Designing a nanobody against a CARD domain from Salarias fasciatus

The site posed a problem of mixed chemistry: a binder had to cover a small, helical hydrophobic patch of leucine and methionine while accommodating the lysines, arginines and acidic side chains around it. The target was a CARD domain-containing protein from the fish Salarias fasciatus, possibly just one domain of it. All structures were predicted, and each effect came from comparing modelled interfaces rather than from measurement.

Target sequence: MQAKKKLLSVRKDFIDRVSSSVVKELLDILLQREVINFNEKGQIQAKQQDRDVSEALIDMVLMKGEPACRIMTDAFCKLDRYLSADLKLT

Starting nanobody: QVQLQESGGGSVQAGGSLTLSCAASGYTSSPFSMGWFRQAPGKENEGVAAIYPSIGITTYADSVKGRFTISRDNAKDTVYLRMNSLKPEDTAIYYCASEGFDAFRSEDYKYWGQGTQVTVSS

Modelled complex:
């Protein structure tokens, strides 16, 4: 249960603070790791504003459960070490 | 600070309709999830419906499928429960809740409203 609760606890800050470039890379990693499929990636990317894309990304991962949340958390920590450390994910 | 406020409860005859509203405040974006629970006298809390607004998923308890619809106002952080074909067994206090993982596990939800009474008479 740890990754799912941790990711939910930082959800607001993630949406407010994550860069669009990190979100784009996360989507590619999550697709490669088969956490999301091509249609789900497209659905997330179709949102009009960057904050809506970030929101749909983290919420899709939260819905998919603990393994998905663990994969996203690990990927995010590698892609943005400052923000992930500030959010206490490391 | 997140606050949830239900409204729209009342009395109606069996077969009638009511729509409940849940206004959420203190969010800068939509909550991860919002759900409706109900508690009849002497019974446990029962999940009724849940919505995950950013990804467009809704779910319903079997007892209300086809009769109840959960929806969200995109412009406002307000969630609705439209209840049609009401039965006496729908009589309960209805609670709005937010930020639960599992749609119908009340212990998963972080924020709760005060409840609104729905009474369905035969």
């Amino acid at each position: 249960m740890q990754a799912k609760k941790k990711l939910l606890s930082v959800r607001k800050d993630f949406i407010d603070r994550v860069s669009s470039s990190v979100v784009k890379e996360l989507l590619d990693i999550l697709l490669q790791r088969e956490v999301i499929n091509f249609n789900e990636k497209g659905q997330i990317q179709a949102k009009q504003q960057d904050r809506d894309v970030s929101e749909a990304l983290i919420d899709m991962v939260l819905m998919k459960g603990e393994p998905a949340c663990r994969i996203m958390t690990d990927a995010f920590c590698k892609l943005d070490r400052y923000l992930s450390a500030d959010l206490k994910l490391t | 600070q997140v606050q949830l406020q239900e409204s729209g409860g009342g009395s109606v005859q069996a077969g009638g309709s009511l729509t409940l509203s849940c206004a959420a405040s203190g969010y800068t974006s939509s909550p991860f999830s919002m759900g409706w629970f109900r508690q009849a006298p002497g019974k446990e809390n029962e999940g009724v419906a849940a919505i995950y607004p950013s990804i467009g998923i809704t779910t319903y308890a079997d007892s209300v499928k086809g009769r109840f619809t959960i929806s969200r106002d995109n412009a406002k952080d307000t969630v609705y429960l439209r209840m049609n074909s009401l039965k006496p067994e729908d009589t309960a206090i209805y609670y709005c809740a937010s930020e639960g993982f599992d749609a119908f596990r009340s212990e998963d939800y972080k924020y709760w409203g005060q409840g609104t009474q729905v009474t369905v008479s035969s």

Residues are numbered sequentially along each chain, not by an antibody scheme, and all mutations were in the binder. In the starting design, the first running best, Phe32 of CDR1 lay against target Leu8, Arg11, Asp59, Leu62 and Met63. CDR2 met the target around Asp59 and Met63, and Phe101 of CDR3 rested on target Lys4, Lys5, Leu8 and Leu62.

Ile57→Met, in CDR2, left predicted binding unchanged. Isoleucine had only grazed target Met63, and the longer methionine packed against it, but that extra contact brought no evident benefit. The starting design was kept.

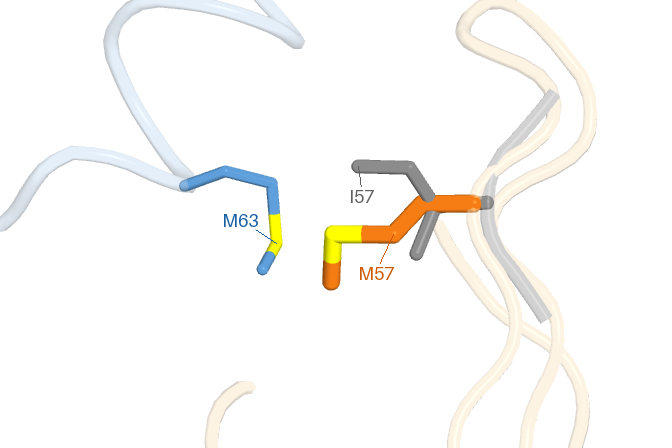
Ile57→Met beside target Met63, with the old side chain gray, the new one orange and target residues blue. Each close-up shows one of several predicted models, with close polar atoms joined by dashes; only those that persist from model to model count as bonds in the text.

Asp102→Asn, in CDR3, also ranked about level and was not kept. The aspartate had no steady partner, and the neutral amide merely brushed target Lys4, while binder Phe32 lost its contact with target Met63.

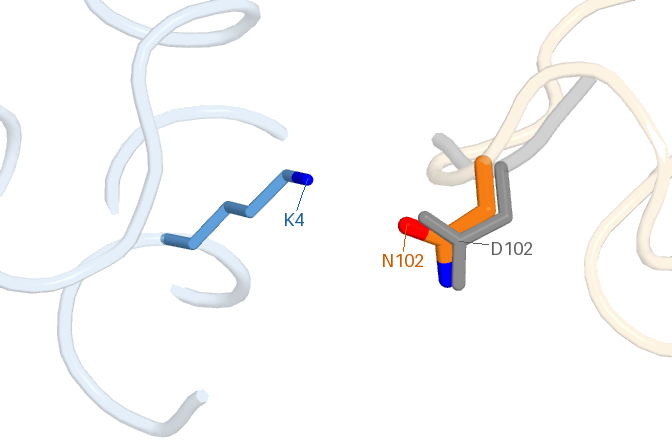
Asp102→Asn with target Lys4.

With Ile55→Thr, in CDR2, computed binding held steady. Isoleucine had covered target Ala56, Asp59, Met60 and Met63, whereas the smaller threonine just reached Met63. Some neighbouring contacts also went, but binder Val2 and Gly26 engaged target Lys12 and binder Thr28 hydrogen-bonded to target Asp16, perhaps offsetting the losses. The running best stood.

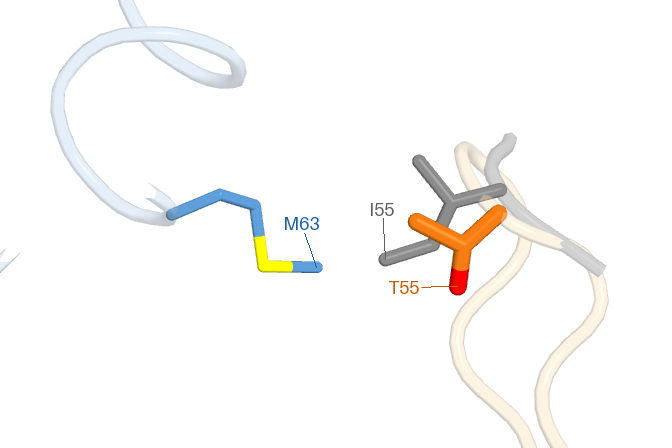
Ile55→Thr near target Met63, with the old binder laid onto the new pose.

Tyr52→Arg with Ser54→Pro was predicted to impair binding severely, and the binder could no longer be placed with confidence. Tyr52 had packed on target Met63, and Ser54 had hydrogen-bonded to target Lys47 and Asp59. Arginine brings charge to a hydrophobic contact and proline cannot donate hydrogen bonds, so either could have been responsible.

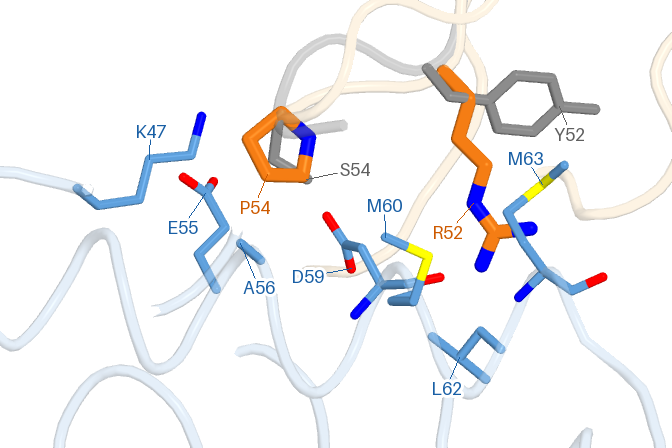
Tyr52→Arg and Ser54→Pro laid onto the earlier pose, with target residues including Lys47, Asp59 and Met63.

Ser54→Tyr with Phe101→Ile ranked far lower, again without a reliable pose. A bulky ring replaced the serine beside target Glu55 and Asp59, and a shorter, branched side chain replaced the ring on target Leu8 and Leu62. The two effects could not be separated.

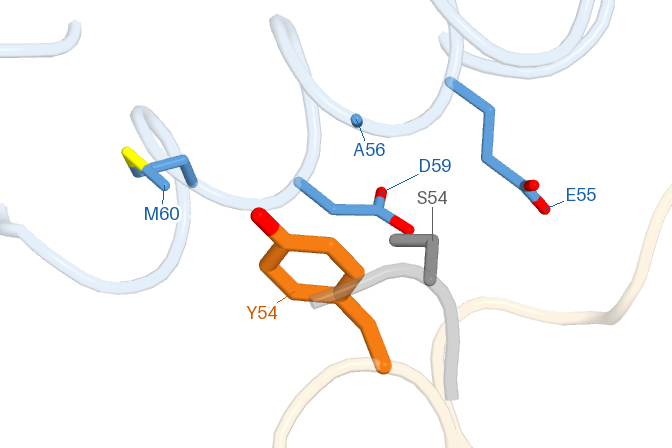
Ser54→Tyr with target Glu55, Ala56, Asp59 and Met60.

Predicted binding was sharply reduced by Ser54→Phe with Ile55→Thr, and the docking became uncertain. Since Thr55 alone had been tolerated, suspicion fell on phenylalanine, which is much larger than serine and has no hydroxyl to offer target Asp59.

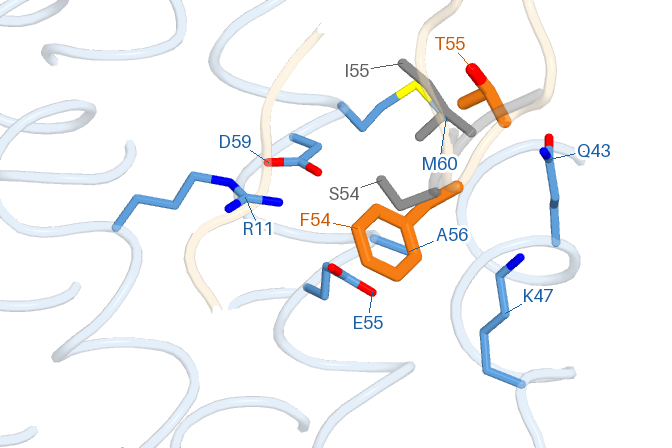
Ser54→Phe and Ile55→Thr laid onto the earlier pose, with target residues including Glu55, Asp59 and Met60.

Phe32→Pro with Phe101→Glu sent computed binding far down and left no trustworthy complex. Both rings that had covered target Leu8 and Leu62 disappeared at once, which probably stripped the interface of its hydrophobic core.

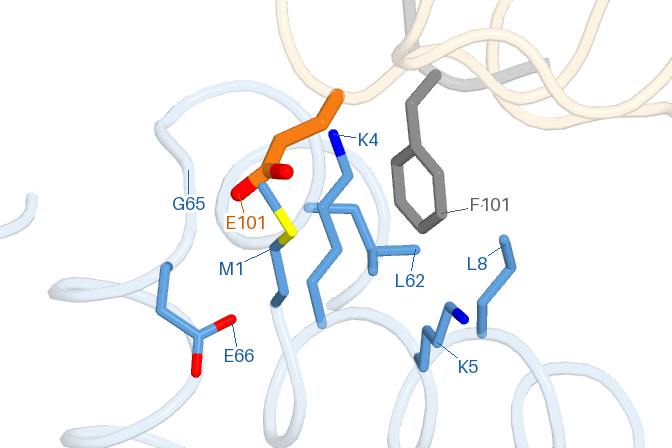
Phe101→Glu with target residues including Lys4, Lys5, Leu8 and Leu62.

Tyr52→Pro alone ranked much lower, with no dependable placement. The tyrosine had packed only on target Met63, so the size of the loss suggested that proline also disturbed the shape of CDR2.

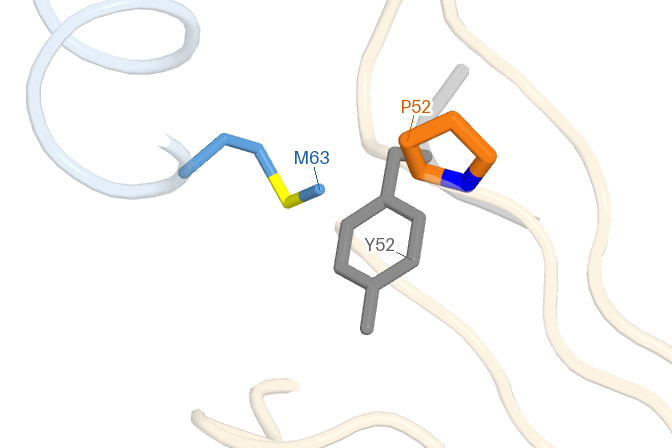
Tyr52→Pro laid onto the earlier pose, beside target Met63.

Pro31→Ile with Phe101→Arg was predicted to impair binding greatly, and no clear pose emerged. Pro31 had scarcely touched target Arg11 but may have shaped CDR1, while arginine would put a positive charge near target Lys4 and Lys5. Neither explanation was tested alone.

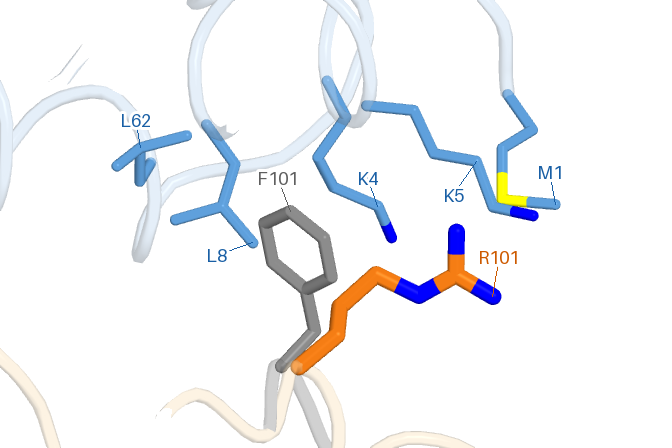
Phe101→Arg laid onto the earlier pose, with target residues including Lys4, Lys5, Leu8 and Leu62.

Phe32→Gln reduced predicted binding and left the binder's position in doubt. A flexible, polar amide was presumably a poor substitute for a ring seated among target Leu8, Leu62 and Met63. The starting design remained the running best.

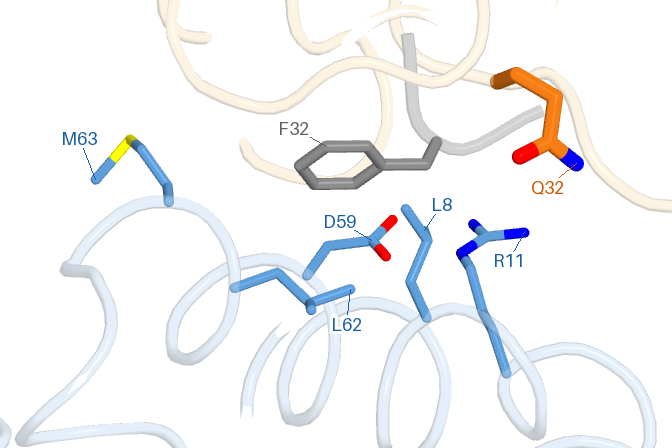
Phe32→Gln with target Leu8, Arg11, Asp59, Leu62 and Met63.

Ile55→Leu with Phe101→Tyr was predicted to improve binding. Tyrosine kept the ring's packing on target Lys4, Leu8 and Leu62 and added a hydrogen bond to the Leu62 backbone, presumably through its hydroxyl. Leucine covered less than isoleucine, retaining target Asp59 and Met63. Binder Asp108 gained a salt bridge to target Lys5, while binder Ser54 lost its bond to target Lys47. The credit could not be divided, and both mutations entered the running best.

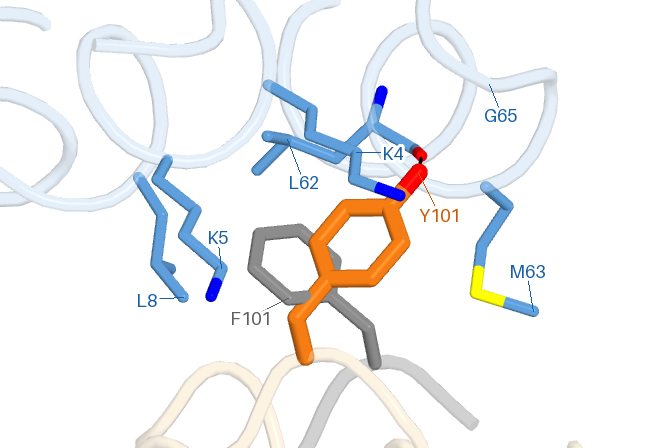
Phe101→Tyr with target residues including Lys4, Leu8 and Leu62.

Computed binding dropped steeply with Ser54→Tyr and Tyr101→Met. Methionine still packed on target Lys4, Leu8 and Leu62 but could not make the backbone hydrogen bond. Tyr54 lay against target Ala56 and Asp59 without serine's bond to Asp59. Either loss may have mattered, and new contacts with target Arg11 and Lys12 did not compensate.

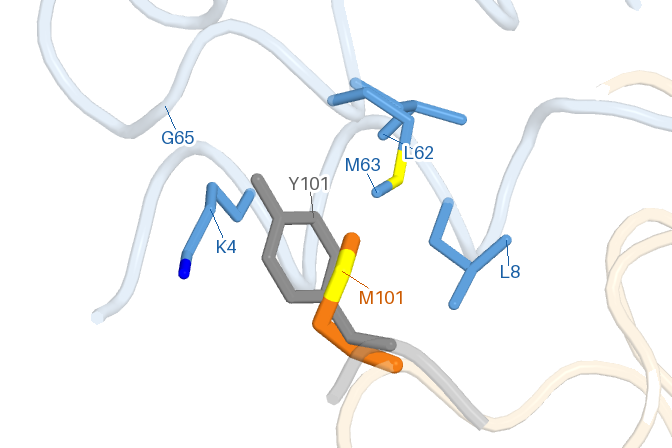
Tyr101→Met with target residues including Lys4, Leu8 and Leu62.

Leu55→Thr ranked higher and became the running best. Threonine kept the contact with target Met63 but released Asp59, and a few nearby contacts lapsed too. Elsewhere, binder Glu99 and Asp102 formed salt bridges with target Arg11 and Lys5, respectively, and binder Val2 reached target Lys12. The smaller side chain may have let the binder settle toward these basic residues. Threonine had made no difference when it replaced isoleucine in the starting design, so its value seemed to depend on context.

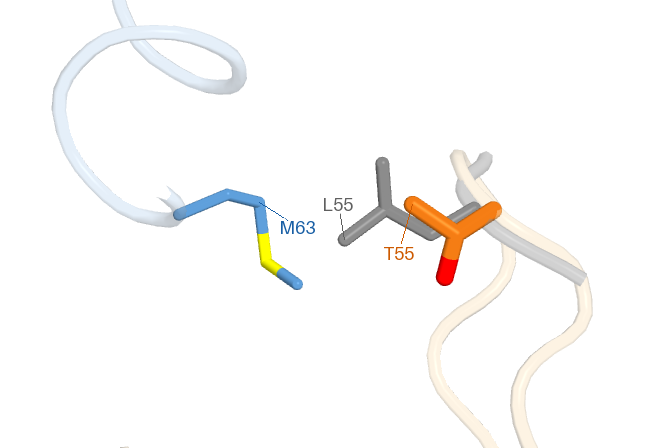
Leu55→Thr near target Met63, with the old binder laid onto the new pose.

With Tyr101→Leu, predicted binding was greatly reduced. Leucine still met target Lys4 and Leu8 but lost both the packing and the hydrogen bond at Leu62, and binder Asp102 lost its salt bridge to target Lys5. Contacts regained at target Asp59 and Met63 did not make up for this. Hydrophobicity alone was apparently not enough at this position.

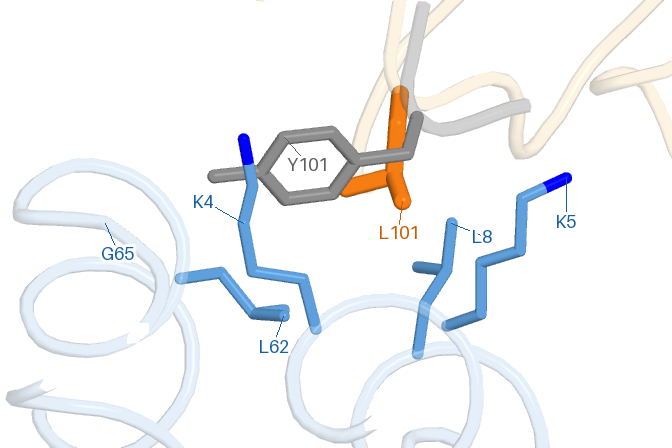
Tyr101→Leu with target residues including Lys4, Lys5, Leu8 and Leu62.

Ser29→Val with Tyr101→Phe ranked far lower and gave no convincing pose. Each mutation removed a hydroxyl, one beside target Glu55 and the other at the backbone of target Leu62. Phe101 had supported a pose in the starting design, so its return was not necessarily the whole cause.

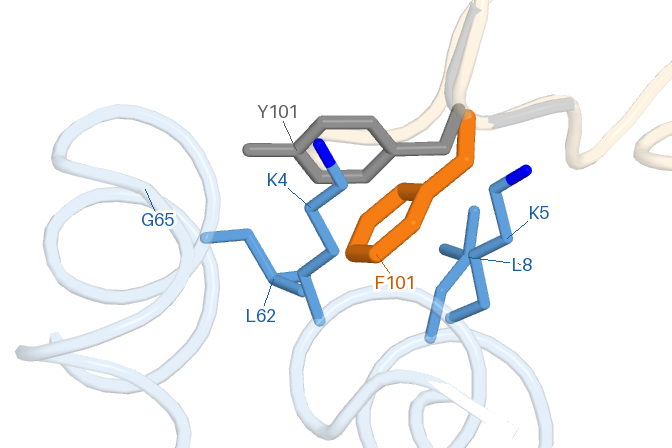
Tyr101→Phe laid onto the earlier pose, with target residues including Lys4, Leu8 and Leu62.

Computed binding went up with Ser30→His and Ile57→Thr. Ser30 had bonded to target Arg11 and Glu55 through its backbone. Histidine kept the Arg11 bond and both packed against and hydrogen-bonded to Glu55, which also gained a bond from binder Ser29. Position 57 had no steady contact before or after. The contacts pointed toward histidine, although it was not tested alone, and both mutations were carried forward.

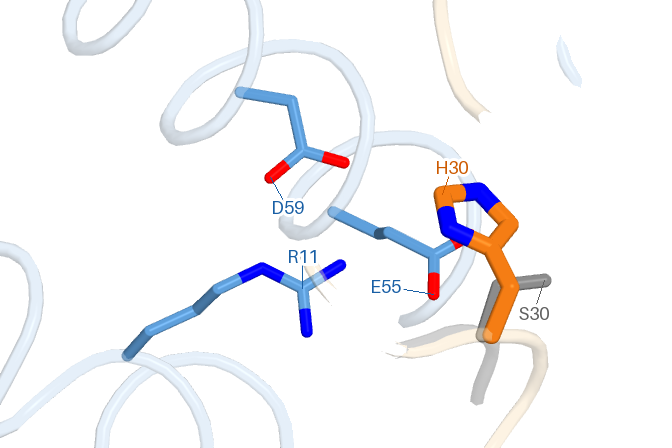
Ser30→His with target Arg11, Glu55 and Asp59.

Ser29→Tyr was predicted to impair binding. The ring packed on target Ile15 and Glu55 but gave up serine's hydrogen bond to Glu55. Binder Val2 and Gly26 left target Lys12, and binder Lys110 lost its bond to the backbone of target Ser9, suggesting that the added bulk pushed this edge of the interface apart.

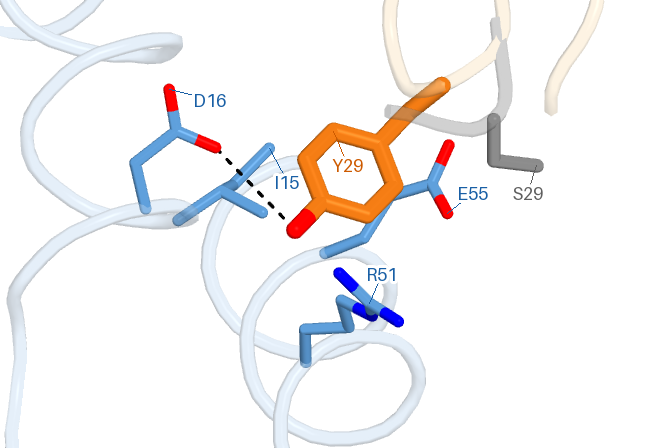
Ser29→Tyr with target Ile15, Asp16, Arg51 and Glu55.

Ser29→Tyr combined with Thr55→Leu reduced predicted binding heavily. The pose shifted, with Tyr29 touching only target Ile15 and Leu55 spreading over target Asp59, Met60 and Met63. The binder gained contacts around target Asp59 but lost those with Lys12 and Arg51. The drop exceeded that of Tyr29 alone, consistent with threonine suiting position 55 better than leucine.

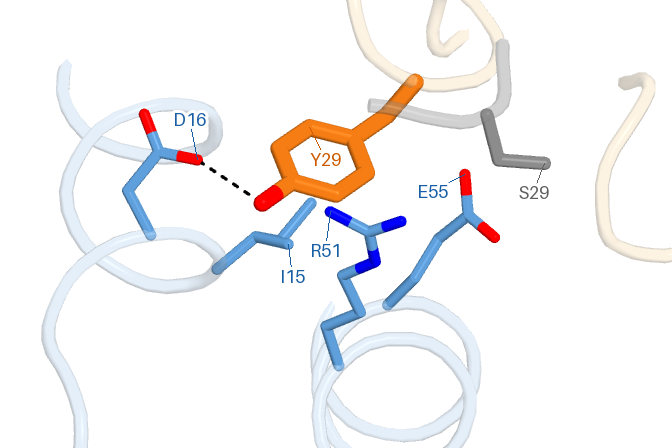
Ser29→Tyr with target Ile15, Asp16, Arg51 and Glu55.

The best design overall carried Ser30→His, Ile55→Thr, Ile57→Thr and Phe101→Tyr. It ranked far higher than the start, although its predicted interface was only moderately confident.

Final nanobody: QVQLQESGGGSVQAGGSLTLSCAASGYTSHPFSMGWFRQAPGKENEGVAAIYPSTGTTTYADSVKGRFTISRDNAKDTVYLRMNSLKPEDTAIYYCASEGYDAFRSEDYKYWGQGTQVTVSS

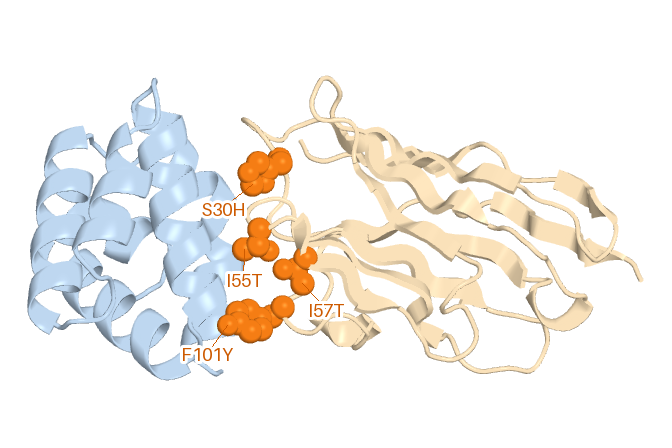
The final complex, with the target pale blue, the binder pale orange and side chains that differ from the start as orange spheres.

For this target, the predictions favor aromatic rings over the hydrophobic patch: binder Phe32 on target Leu8, Leu62 and Met63, and binder Tyr101, which both packs there and bonds to the Leu62 backbone. Around that core they favor polar partners, with binder Ser29 and His30 at target Glu55, and binder Glu99, Asp102 and Asp108 facing target Arg11 and Lys5. Small side chains at binder positions 54 and 55 appear to suit a pose that also reaches target Lys12, while position 57 seems to contribute little directly. The predictions argue against proline at binder position 52, a bulky ring at 29 and, less cleanly, at 54, and the loss of either central aromatic. Extra packing at one residue did not pay when it came with the loss of polar contacts across the site.